# Fitting a nanobody to a PTS EIIA domain

How does one binder satisfy a surface that is greasy in one place and charged in the next? This site, on a PTS EIIA type-2 domain-containing protein from Bacilli, sets leucines and isoleucines beside histidines and charges of both signs. Covering hydrocarbon usually pays, but a polar group stripped of its water needs a new partner.

The target sequence: MGVKNETEFSIADVITEELIYLEMKAKTKEEVVRELSELLEKNGSITNVDEFLKDVFQREKEGMTGIGNGLAIPHGKSKSVLKTCLAVGKVSTPIKWETLDDQPVQVIILFAVKDTDANTVHIKLLQKVAMLLAEETFIDNLIHATTKTEFMALLAKEPSE

The starting nanobody: DVQLVESGGGSVQAGGSLRLSCAASGRTSIIRGLAWFRQAPGKEREFVVAISWNGRTTSYADSVKGRFTISVDNAKDTVYLQMNSLKPEDTAVYYCAAGLFGAVTGDEYMYWGLGTQVTVSS

Structure prediction before any mutation:
């Protein structure tokens, strides 16, 4: 449970262990995003992988989603999303991605955003992720985590204000 | 929280120059990208320029390339927009925005300033 107020919620509200894929064999950005989207569909979070992918890759044209240190945060705001949620992957070998530090990525947090959540829940989720990123070791901890339970604990940690 | 305060707006004649500032305060360590947007009366807000917080990457709208230059001073947590060769079409309220990405759309920026008016007379 996150910190309580009328608009407060937690990253734990939008991810489950079934949406975490720790040992992805994907070799490309396109393969990673497809595999995570297929996980979202299996979980019932999106209705159509191909339509969701179009929305994700349209967003990729609008600016970089690799924020450095091996982390990328791609996202799709899409009519195909039934429930706003996250899927998280870790690839075995870092993959090429457009990033702020020109380094490949190893951890991917894919946002699936329902159209009606685009200006509210989506921004709050980005703020929560940003506050976790203020911890200097956060990305390194994700890279080195070996279980879904560890990943969940890192993602669900309440950021300090 | 992050607060963004724009300054440097005003009135100039066409062909003139202005320099806008956006001072960030609060928890600025969470900022990875900043942008300027502008909104003219009766028009949709439009992208002007984005910069990464480390200053290494920039993206300019085609309408301002070659005339506008963005920069960041991390020691002061301040972003600057140098606007040269101003045209009446540049008249707008200019808004500073900050977030995790330097995107051309405004719907991913988590923090916004209140804006500063730029008026360019013909």
């Amino acid at each position: 449970m996150g910190v309580k107020n009328e608009t407060e919620f937690s990253i734990a509200d939008v991810i489950t262990e079934e949406l975490i894929y720790l040992e992805m064999k994907a070799k490309t950005k396109e393969e990673v995003v497809r595999e995570l989207s297929e996980l979202l569909e299996k979980n019932g979070s999106i209705t159509n992988v191909d339509e969701f992918l179009k929305d994700v890759f349209q967003r990729e044209k609008e600016g970089m989603t690799g924020i450095g240190n091996g982390l990328a945060i791609p996202h799709g705001k899409s009519k195909s999303v039934l429930k706003t949620c996250l899927a998280v992957g870790k690839v075995s070998t870092p993959i090429k991605w457009e990033t702020l530090d020109d380094q490949p990525v190893q951890v991917i947090i894919l946002f699936a955003v329902k159209d009606t959540d685009a200006n509210t829940v989506h921004i709050k989720l980005l703020q929560k992720v940003a506050m976790l990123l203020a911890e200097e070791t956060f990305i390194d901890n994700l890279i080195h985590a070996t279980t879904k339970t560890e990943f969940m604990a890192l993602l669900a940690k309440e950021p300090s204000e | 929280d992050v607060q963004l305060v724009e300054s440097g707006g005003g009135s100039v004649q066409a062909g003139g120059s202005l320099r806008l500032s956006c001072a960030a305060s609060g928890r600025t360590s969470i900022i990875r990208g900043l942008a300027w947007f502008r909104q003219a009366p009766g028009k949709e807000r439009e992208f002007v320029v984005a910069i990464s917080w480390n200053g290494r990457t920039t993206s300019y709208a085609d309408s301002v390339k070659g005339r506008f230059t963005i920069s960041v001073d991390n020691a002061k947590d301040t972003v600057y927009l140098q606007m040269n060769s101003l045209k009446p079409e540049d008249t707008a309220v200019y808004y500073c925005a900050a977030g995790l990405f330097g995107a051309v759309t405004g719907d991913e920026y988590m923090y916004w300033g209140l804006g500063t008016q730029v008026t360019v007379s013909s």

All structures and effects on binding here are a prediction model's plausible guesses, not measurements. Residues are numbered sequentially along each chain, without an antibody numbering scheme. Each variant is made from and compared with the template, the best design so far.

## 1. Arg27Lys, Thr105Val and Met110Ile

Q: What comes of three conservative mutations, Arg27Lys in CDR1 with Thr105Val and Met110Ile in CDR3?

A: The set is computed to be favorable and becomes the template. Ile110 keeps methionine's packing on target Leu126 and Gln127 but gives up Ile123 and Ala130. Val105 takes over from its neighbor Val104 a backbone hydrogen bond to target Glu62, while Lys27 stays peripheral. New packing appears elsewhere, on target Ile67, Val129 and Leu133, but no single mutation can claim the gain.

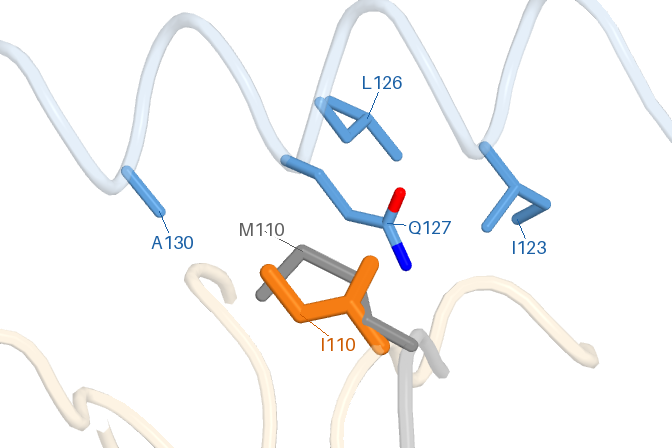
Met110Ile beside target Ile123, Leu126, Gln127 and Ala130, with the old side chain gray, the new one orange and target residues blue. These views use one predicted model apiece and draw its polar contacts as dashes; the description keeps to bonds found in a majority of the models.

## 2. Arg32Trp and Asn54Leu

Q: What if CDR1 and CDR2 turn greasier, through Arg32Trp and Asn54Leu?

A: Binding becomes far less likely, by the model. Arg32 and Asn54 hydrogen-bond to the target backbone at Ile67 and Leu100, respectively. Tryptophan still lies against both residues, but both bonds disappear, probably leaving backbone groups unsatisfied.

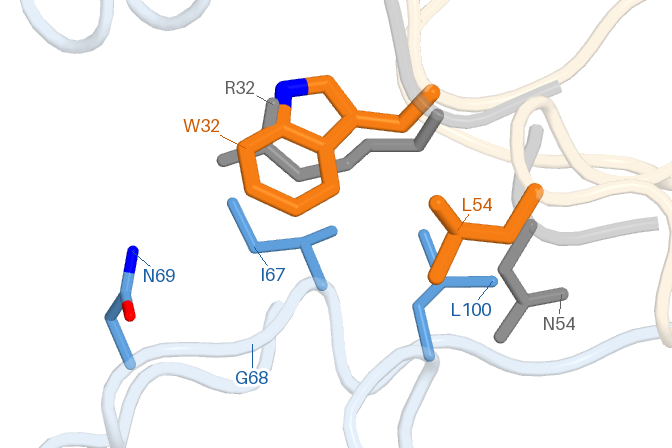
Arg32Trp and Asn54Leu with target Ile67, Gly68, Asn69 and Leu100.

## 3. Ile30Asn, Arg32Gly and Tyr111Asp

Q: How do Ile30Asn and Arg32Gly in CDR1 fare with Tyr111Asp in CDR3?

A: They are computed to be strongly unfavorable. In the template, Ile30 covers target Ala130, Leu133 and Ala134, while Tyr111 only grazes Ala130. Losing that cover and the arginine could be costly, but the model cannot place this variant reliably, so there are no new contacts to interpret.

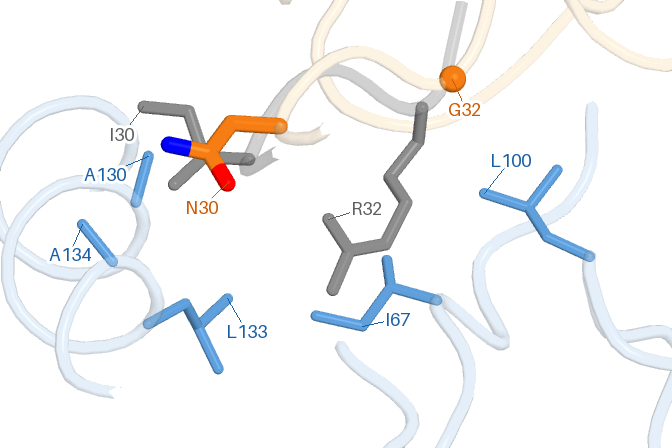
Ile30Asn and Arg32Gly with target Ile67, Leu100, Ala130, Leu133 and Ala134.

## 4. Arg32Pro, Leu100Phe and Phe101Met

Q: Suppose Arg32Pro accompanies Leu100Phe and Phe101Met in the binder's CDR3?

A: This variant is much less likely to bind, by the model. Phe100 adds contacts with target Ile73 and Leu126, but Met101 lacks the old ring's reach to Ile67 and Leu126. Proline also cannot donate Arg32's hydrogen bond. Either loss may contribute.

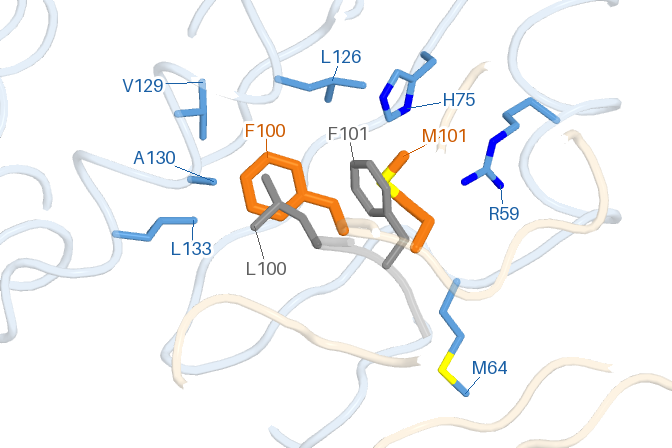
Leu100Phe and Phe101Met near target His75, Leu126, Val129, Ala130 and Leu133.

## 5. Glu108Asp

Q: Does shortening a CDR3 acid, Glu108Asp, matter?

A: Predicted binding is about unchanged, and the template stays. Aspartate keeps the salt bridges to target Arg59 and Lys77 and the hydrogen bond to His75, trading some packing for a hydrogen bond to His122. Either length apparently delivers the carboxylate.

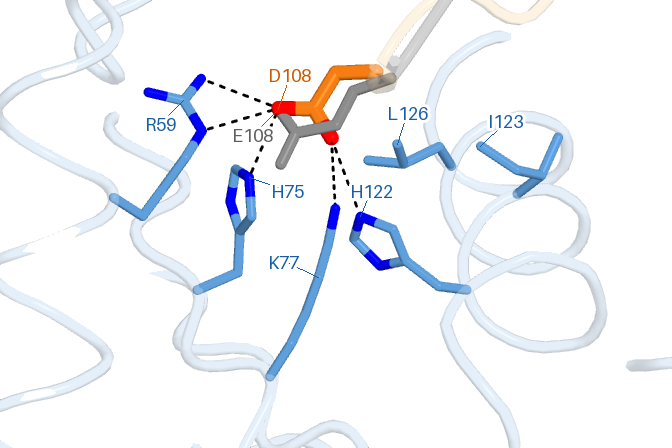
Glu108Asp among target Arg59, His75, Lys77 and His122.

## 6. Arg32Tyr

Q: What does Arg32Tyr do by itself?

A: It is computed to be highly unfavorable. Tyrosine rests on target Ile67 and Leu100 as arginine does, but its hydroxyl does not replace the hydrogen bond to the Ile67 backbone. Packing on target Leu133 also slips. Filling the space seems insufficient.

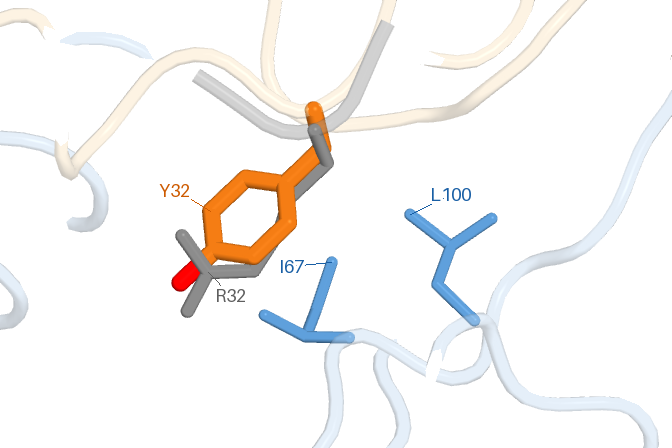
Arg32Tyr beside target Ile67 and Leu100.

## 7. Val104Pro and Glu108Asp

Q: What happens when Glu108Asp comes with Val104Pro, also in CDR3?

A: The pair makes binding more likely, by the model, and is carried forward. Pro104 hardly meets the target, but Val105 inherits Val104's packing on target Arg59 and also leans on Glu62. Asp108 still holds target Arg59 and His75, and framework Asp1 gains a hydrogen bond to target Gln127. Since Glu108Asp alone is neutral, proline appears to make the difference, perhaps by stiffening the loop, and possibly in concert with the shorter acid.

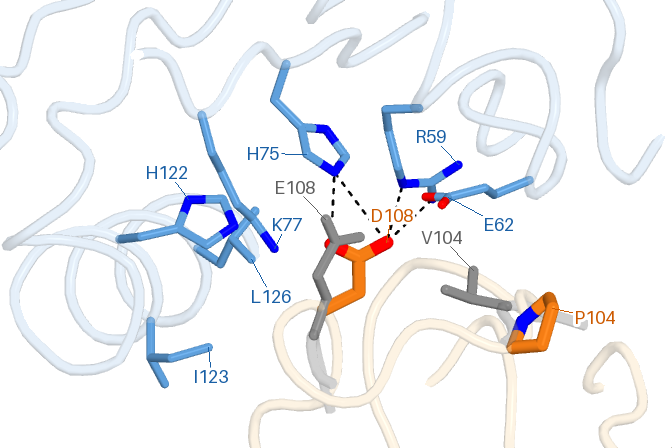
Val104Pro and Glu108Asp near target Arg59, Glu62, His75 and Lys77.

## 8. Arg32Phe

Q: How does this template respond to Arg32Phe?

A: By the model, it becomes far less likely to bind. The ring contacts target Leu100 and Leu133 but has no donor for the Ile67 backbone, and the binder's own Leu100 loses target Leu133. As with tyrosine, the missing hydrogen bond is a likely cause.

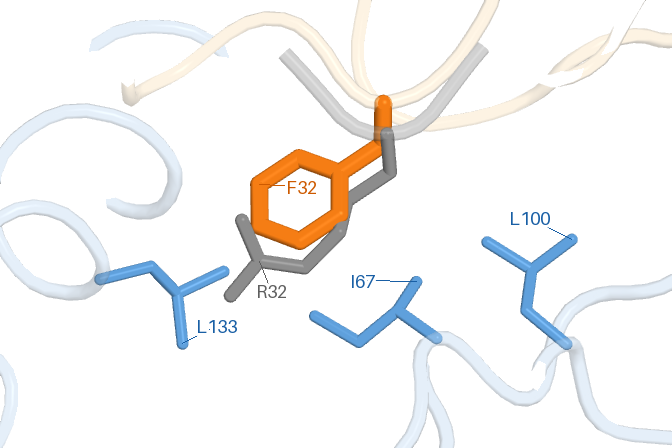
Arg32Phe with target Ile67, Leu100 and Leu133.

## 9. Arg32Lys, Thr57Asp and Tyr109Phe

Q: What about one mutation per CDR: Arg32Lys, Thr57Asp and Tyr109Phe?

A: Together they are computed to be very unfavorable. Lysine keeps the charge yet misses the target Ile67 backbone, and binder Asn54 loses its hydrogen bond too. Asp57 loosens threonine's contact with target Met64, while position 109 remains marginal. Charge alone may not replace arginine's shape, though this variant cannot isolate that.

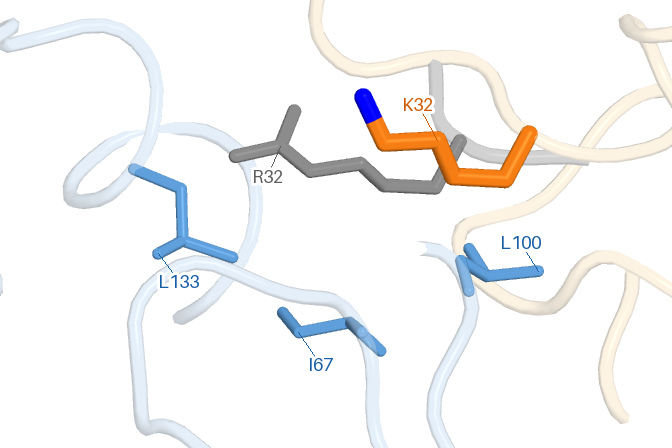
Arg32Lys with target Ile67, Leu100 and Leu133.

## 10. Gly102Trp

Q: What if a CDR3 residue goes from smallest to largest, Gly102Trp?

A: The mutation is computed to be favorable and joins the template. Glycine makes no lasting contact, whereas tryptophan lies against target Met64 and Leu100. Burying these hydrophobic side chains plausibly outweighs Val105's lost contact with target Arg59.

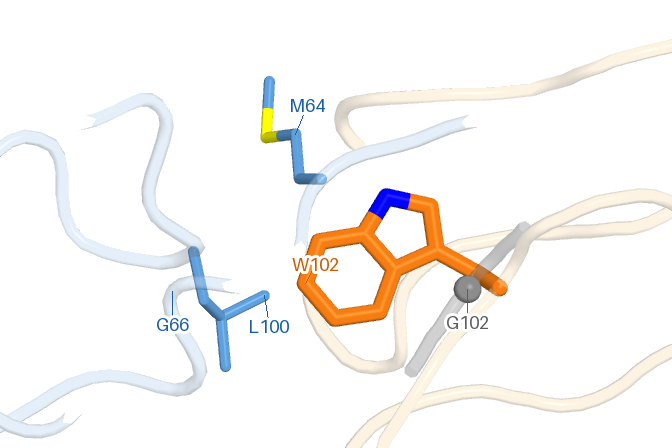
Gly102Trp beside target Met64, Gly66 and Leu100.

## 11. Trp102Gly, Ala103Tyr and Asp108Glu

Q: Suppose Trp102Gly and Ala103Tyr shift the aromatic residue along CDR3, alongside Asp108Glu?

A: Binding is much less likely, by the model. Tyr103 settles on target Glu62 and Gly63, while Gly102 only brushes Met64 and Leu100. Glu108 preserves the bonds to target Arg59 and His75, so suspicion falls mainly on the relocated ring.

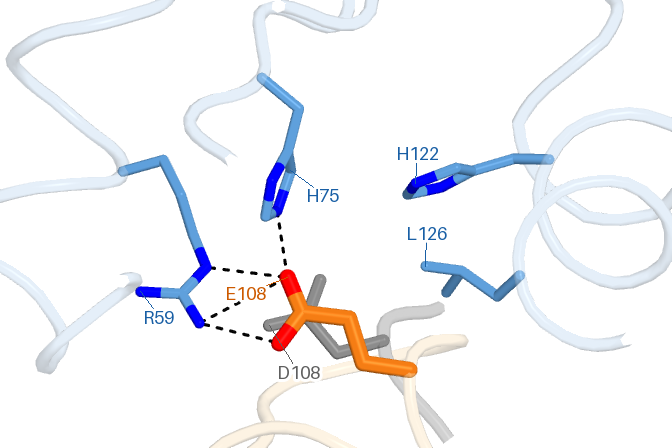
Asp108Glu with target Arg59, His75, His122 and Leu126.

## 12. Lys27Thr

Q: What follows from Lys27Thr in CDR1?

A: It is computed to be unfavorable. Lysine's long chain rests on target Met131, whereas threonine meets Ala134 instead. Despite some new contacts elsewhere, binder Asp1 loses target Gln127 and binder Arg56 loses its salt bridge to target Asp102, so the cost may be partly indirect.

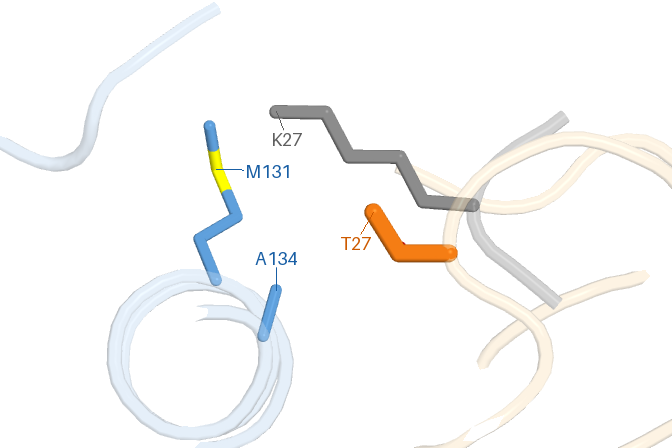
Lys27Thr beside target Met131 and Ala134.

## 13. Ala103Asp and Asp108Val

Q: What if the acid moves within CDR3, through Ala103Asp and Asp108Val?

A: The model makes this variant far less likely to bind. Asp103 picks up the salt bridge to target Arg59, but Val108 touches target His75 without hydrogen-bonding to it. The acid seems better placed at 108, where it serves both partners.

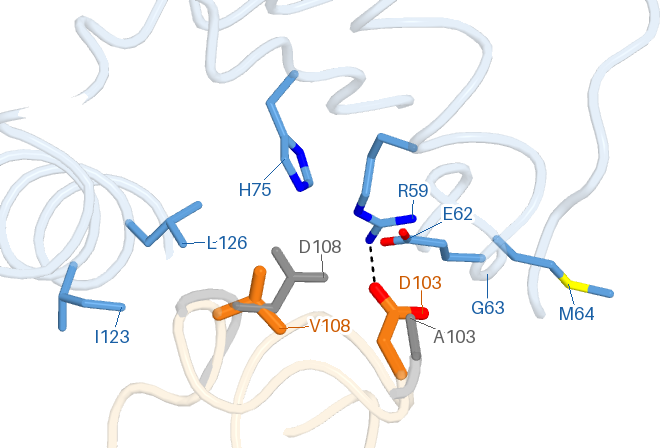
Ala103Asp and Asp108Val near target Arg59, Glu62, Gly63 and His75.

## 14. Lys27Ser

Q: And Lys27Ser?

A: Serine leaves the design less likely to bind, by the model. It gives up target Met131 and only skims Ala134, with the same distant gains and losses as threonine. Both results suggest that this position benefits from length, charge or both.

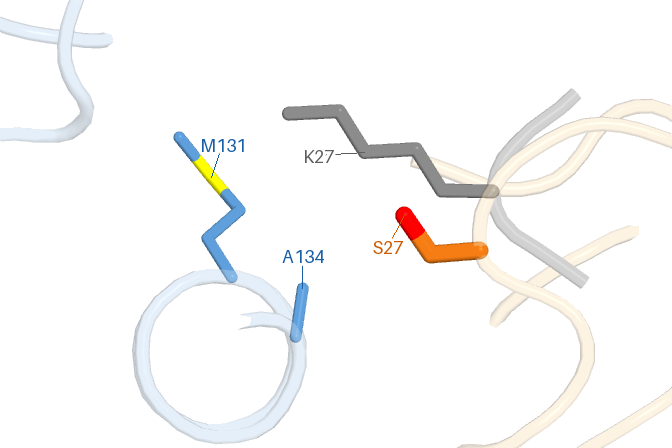
Lys27Ser beside target Met131 and Ala134.

## 15. Trp102Gly, Asp108Glu and Ile110Glu

Q: How does CDR3 take Trp102Gly, Asp108Glu and Ile110Glu together?

A: The combination is computed to be strongly unfavorable. Tryptophan's packing vanishes, while Glu108 keeps its polar partners. Glu110 retains contact with target Leu126 and Gln127 and adds a backbone hydrogen bond with the latter, but sets a charge against leucine. That mismatch and the missing ring are both plausible costs.

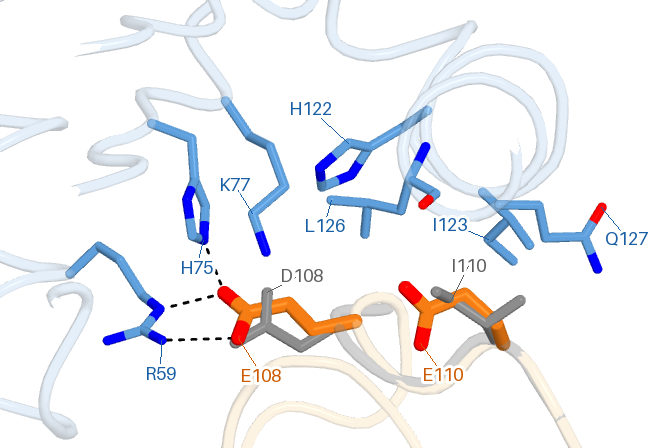
Asp108Glu and Ile110Glu near target Arg59, His75, Leu126 and Gln127.

## 16. Asp107Gln

Q: What does exchanging a CDR3 acid for an amide, Asp107Gln, do?

A: Binding is less likely, by the model. Asp107 pairs with target Lys77 and sits against Ala118, whereas neutral glutamine merely grazes Arg59. The lost salt bridge probably matters, although other contacts also go, including binder Arg56's bridge to target Asp102.

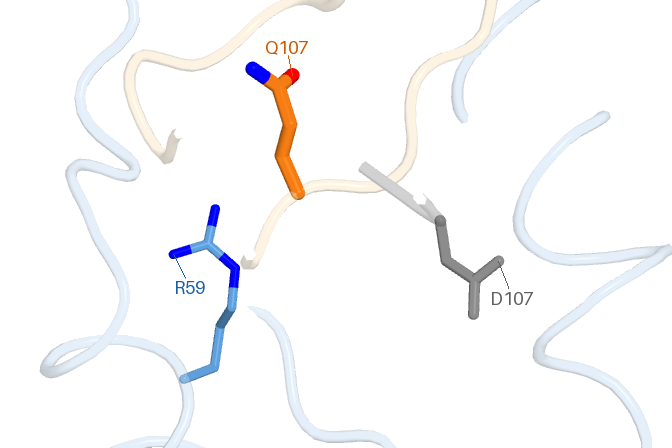
Asp107Gln near target Arg59, with the old binder laid onto the new pose.

## What the target asks of a binder

The best design is variant 10: DVQLVESGGGSVQAGGSLRLSCAASGKTSIIRGLAWFRQAPGKEREFVVAISWNGRTTSYADSVKGRFTISVDNAKDTVYLQMNSLKPEDTAVYYCAAGLFWAPVGDDYIYWGLGTQVTVSS

It carries Arg27Lys, Gly102Trp, Val104Pro, Thr105Val, Glu108Asp and Met110Ile. By the model, it is far more likely to bind than the starting nanobody, and its interface is predicted with confidence.

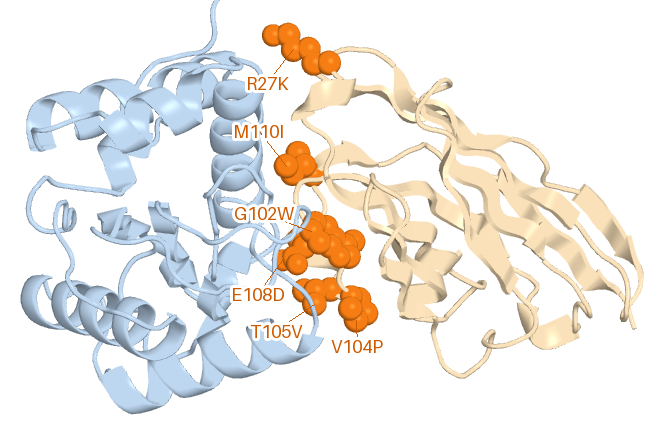
The final complex, with the target pale blue, the binder pale orange and side chains that differ from the start as orange spheres.

The predictions favor hydrophobic side chains at binder positions 30, 100, 101 and 110, covering target Ile67, Ile73 and the helical face from Leu126 to Ala134. Trp102 extends that cover to target Met64 and Leu100, proline suits binder position 104, and lysine at 27 reaches target Met131.

They also favor precisely placed polar groups. Binder Arg32 and Asn54 hydrogen-bond to the target backbone, Arg56 pairs with target Asp102, Asp107 with target Lys77, and an acid at 108 with target Arg59 and His75.

Above all, the predictions argue against replacing Arg32, since every variant that does so fares far worse. They also disfavor small polar residues at 27, neutralizing Asp107, and the tested combinations that remove Trp102 or the acid at 108.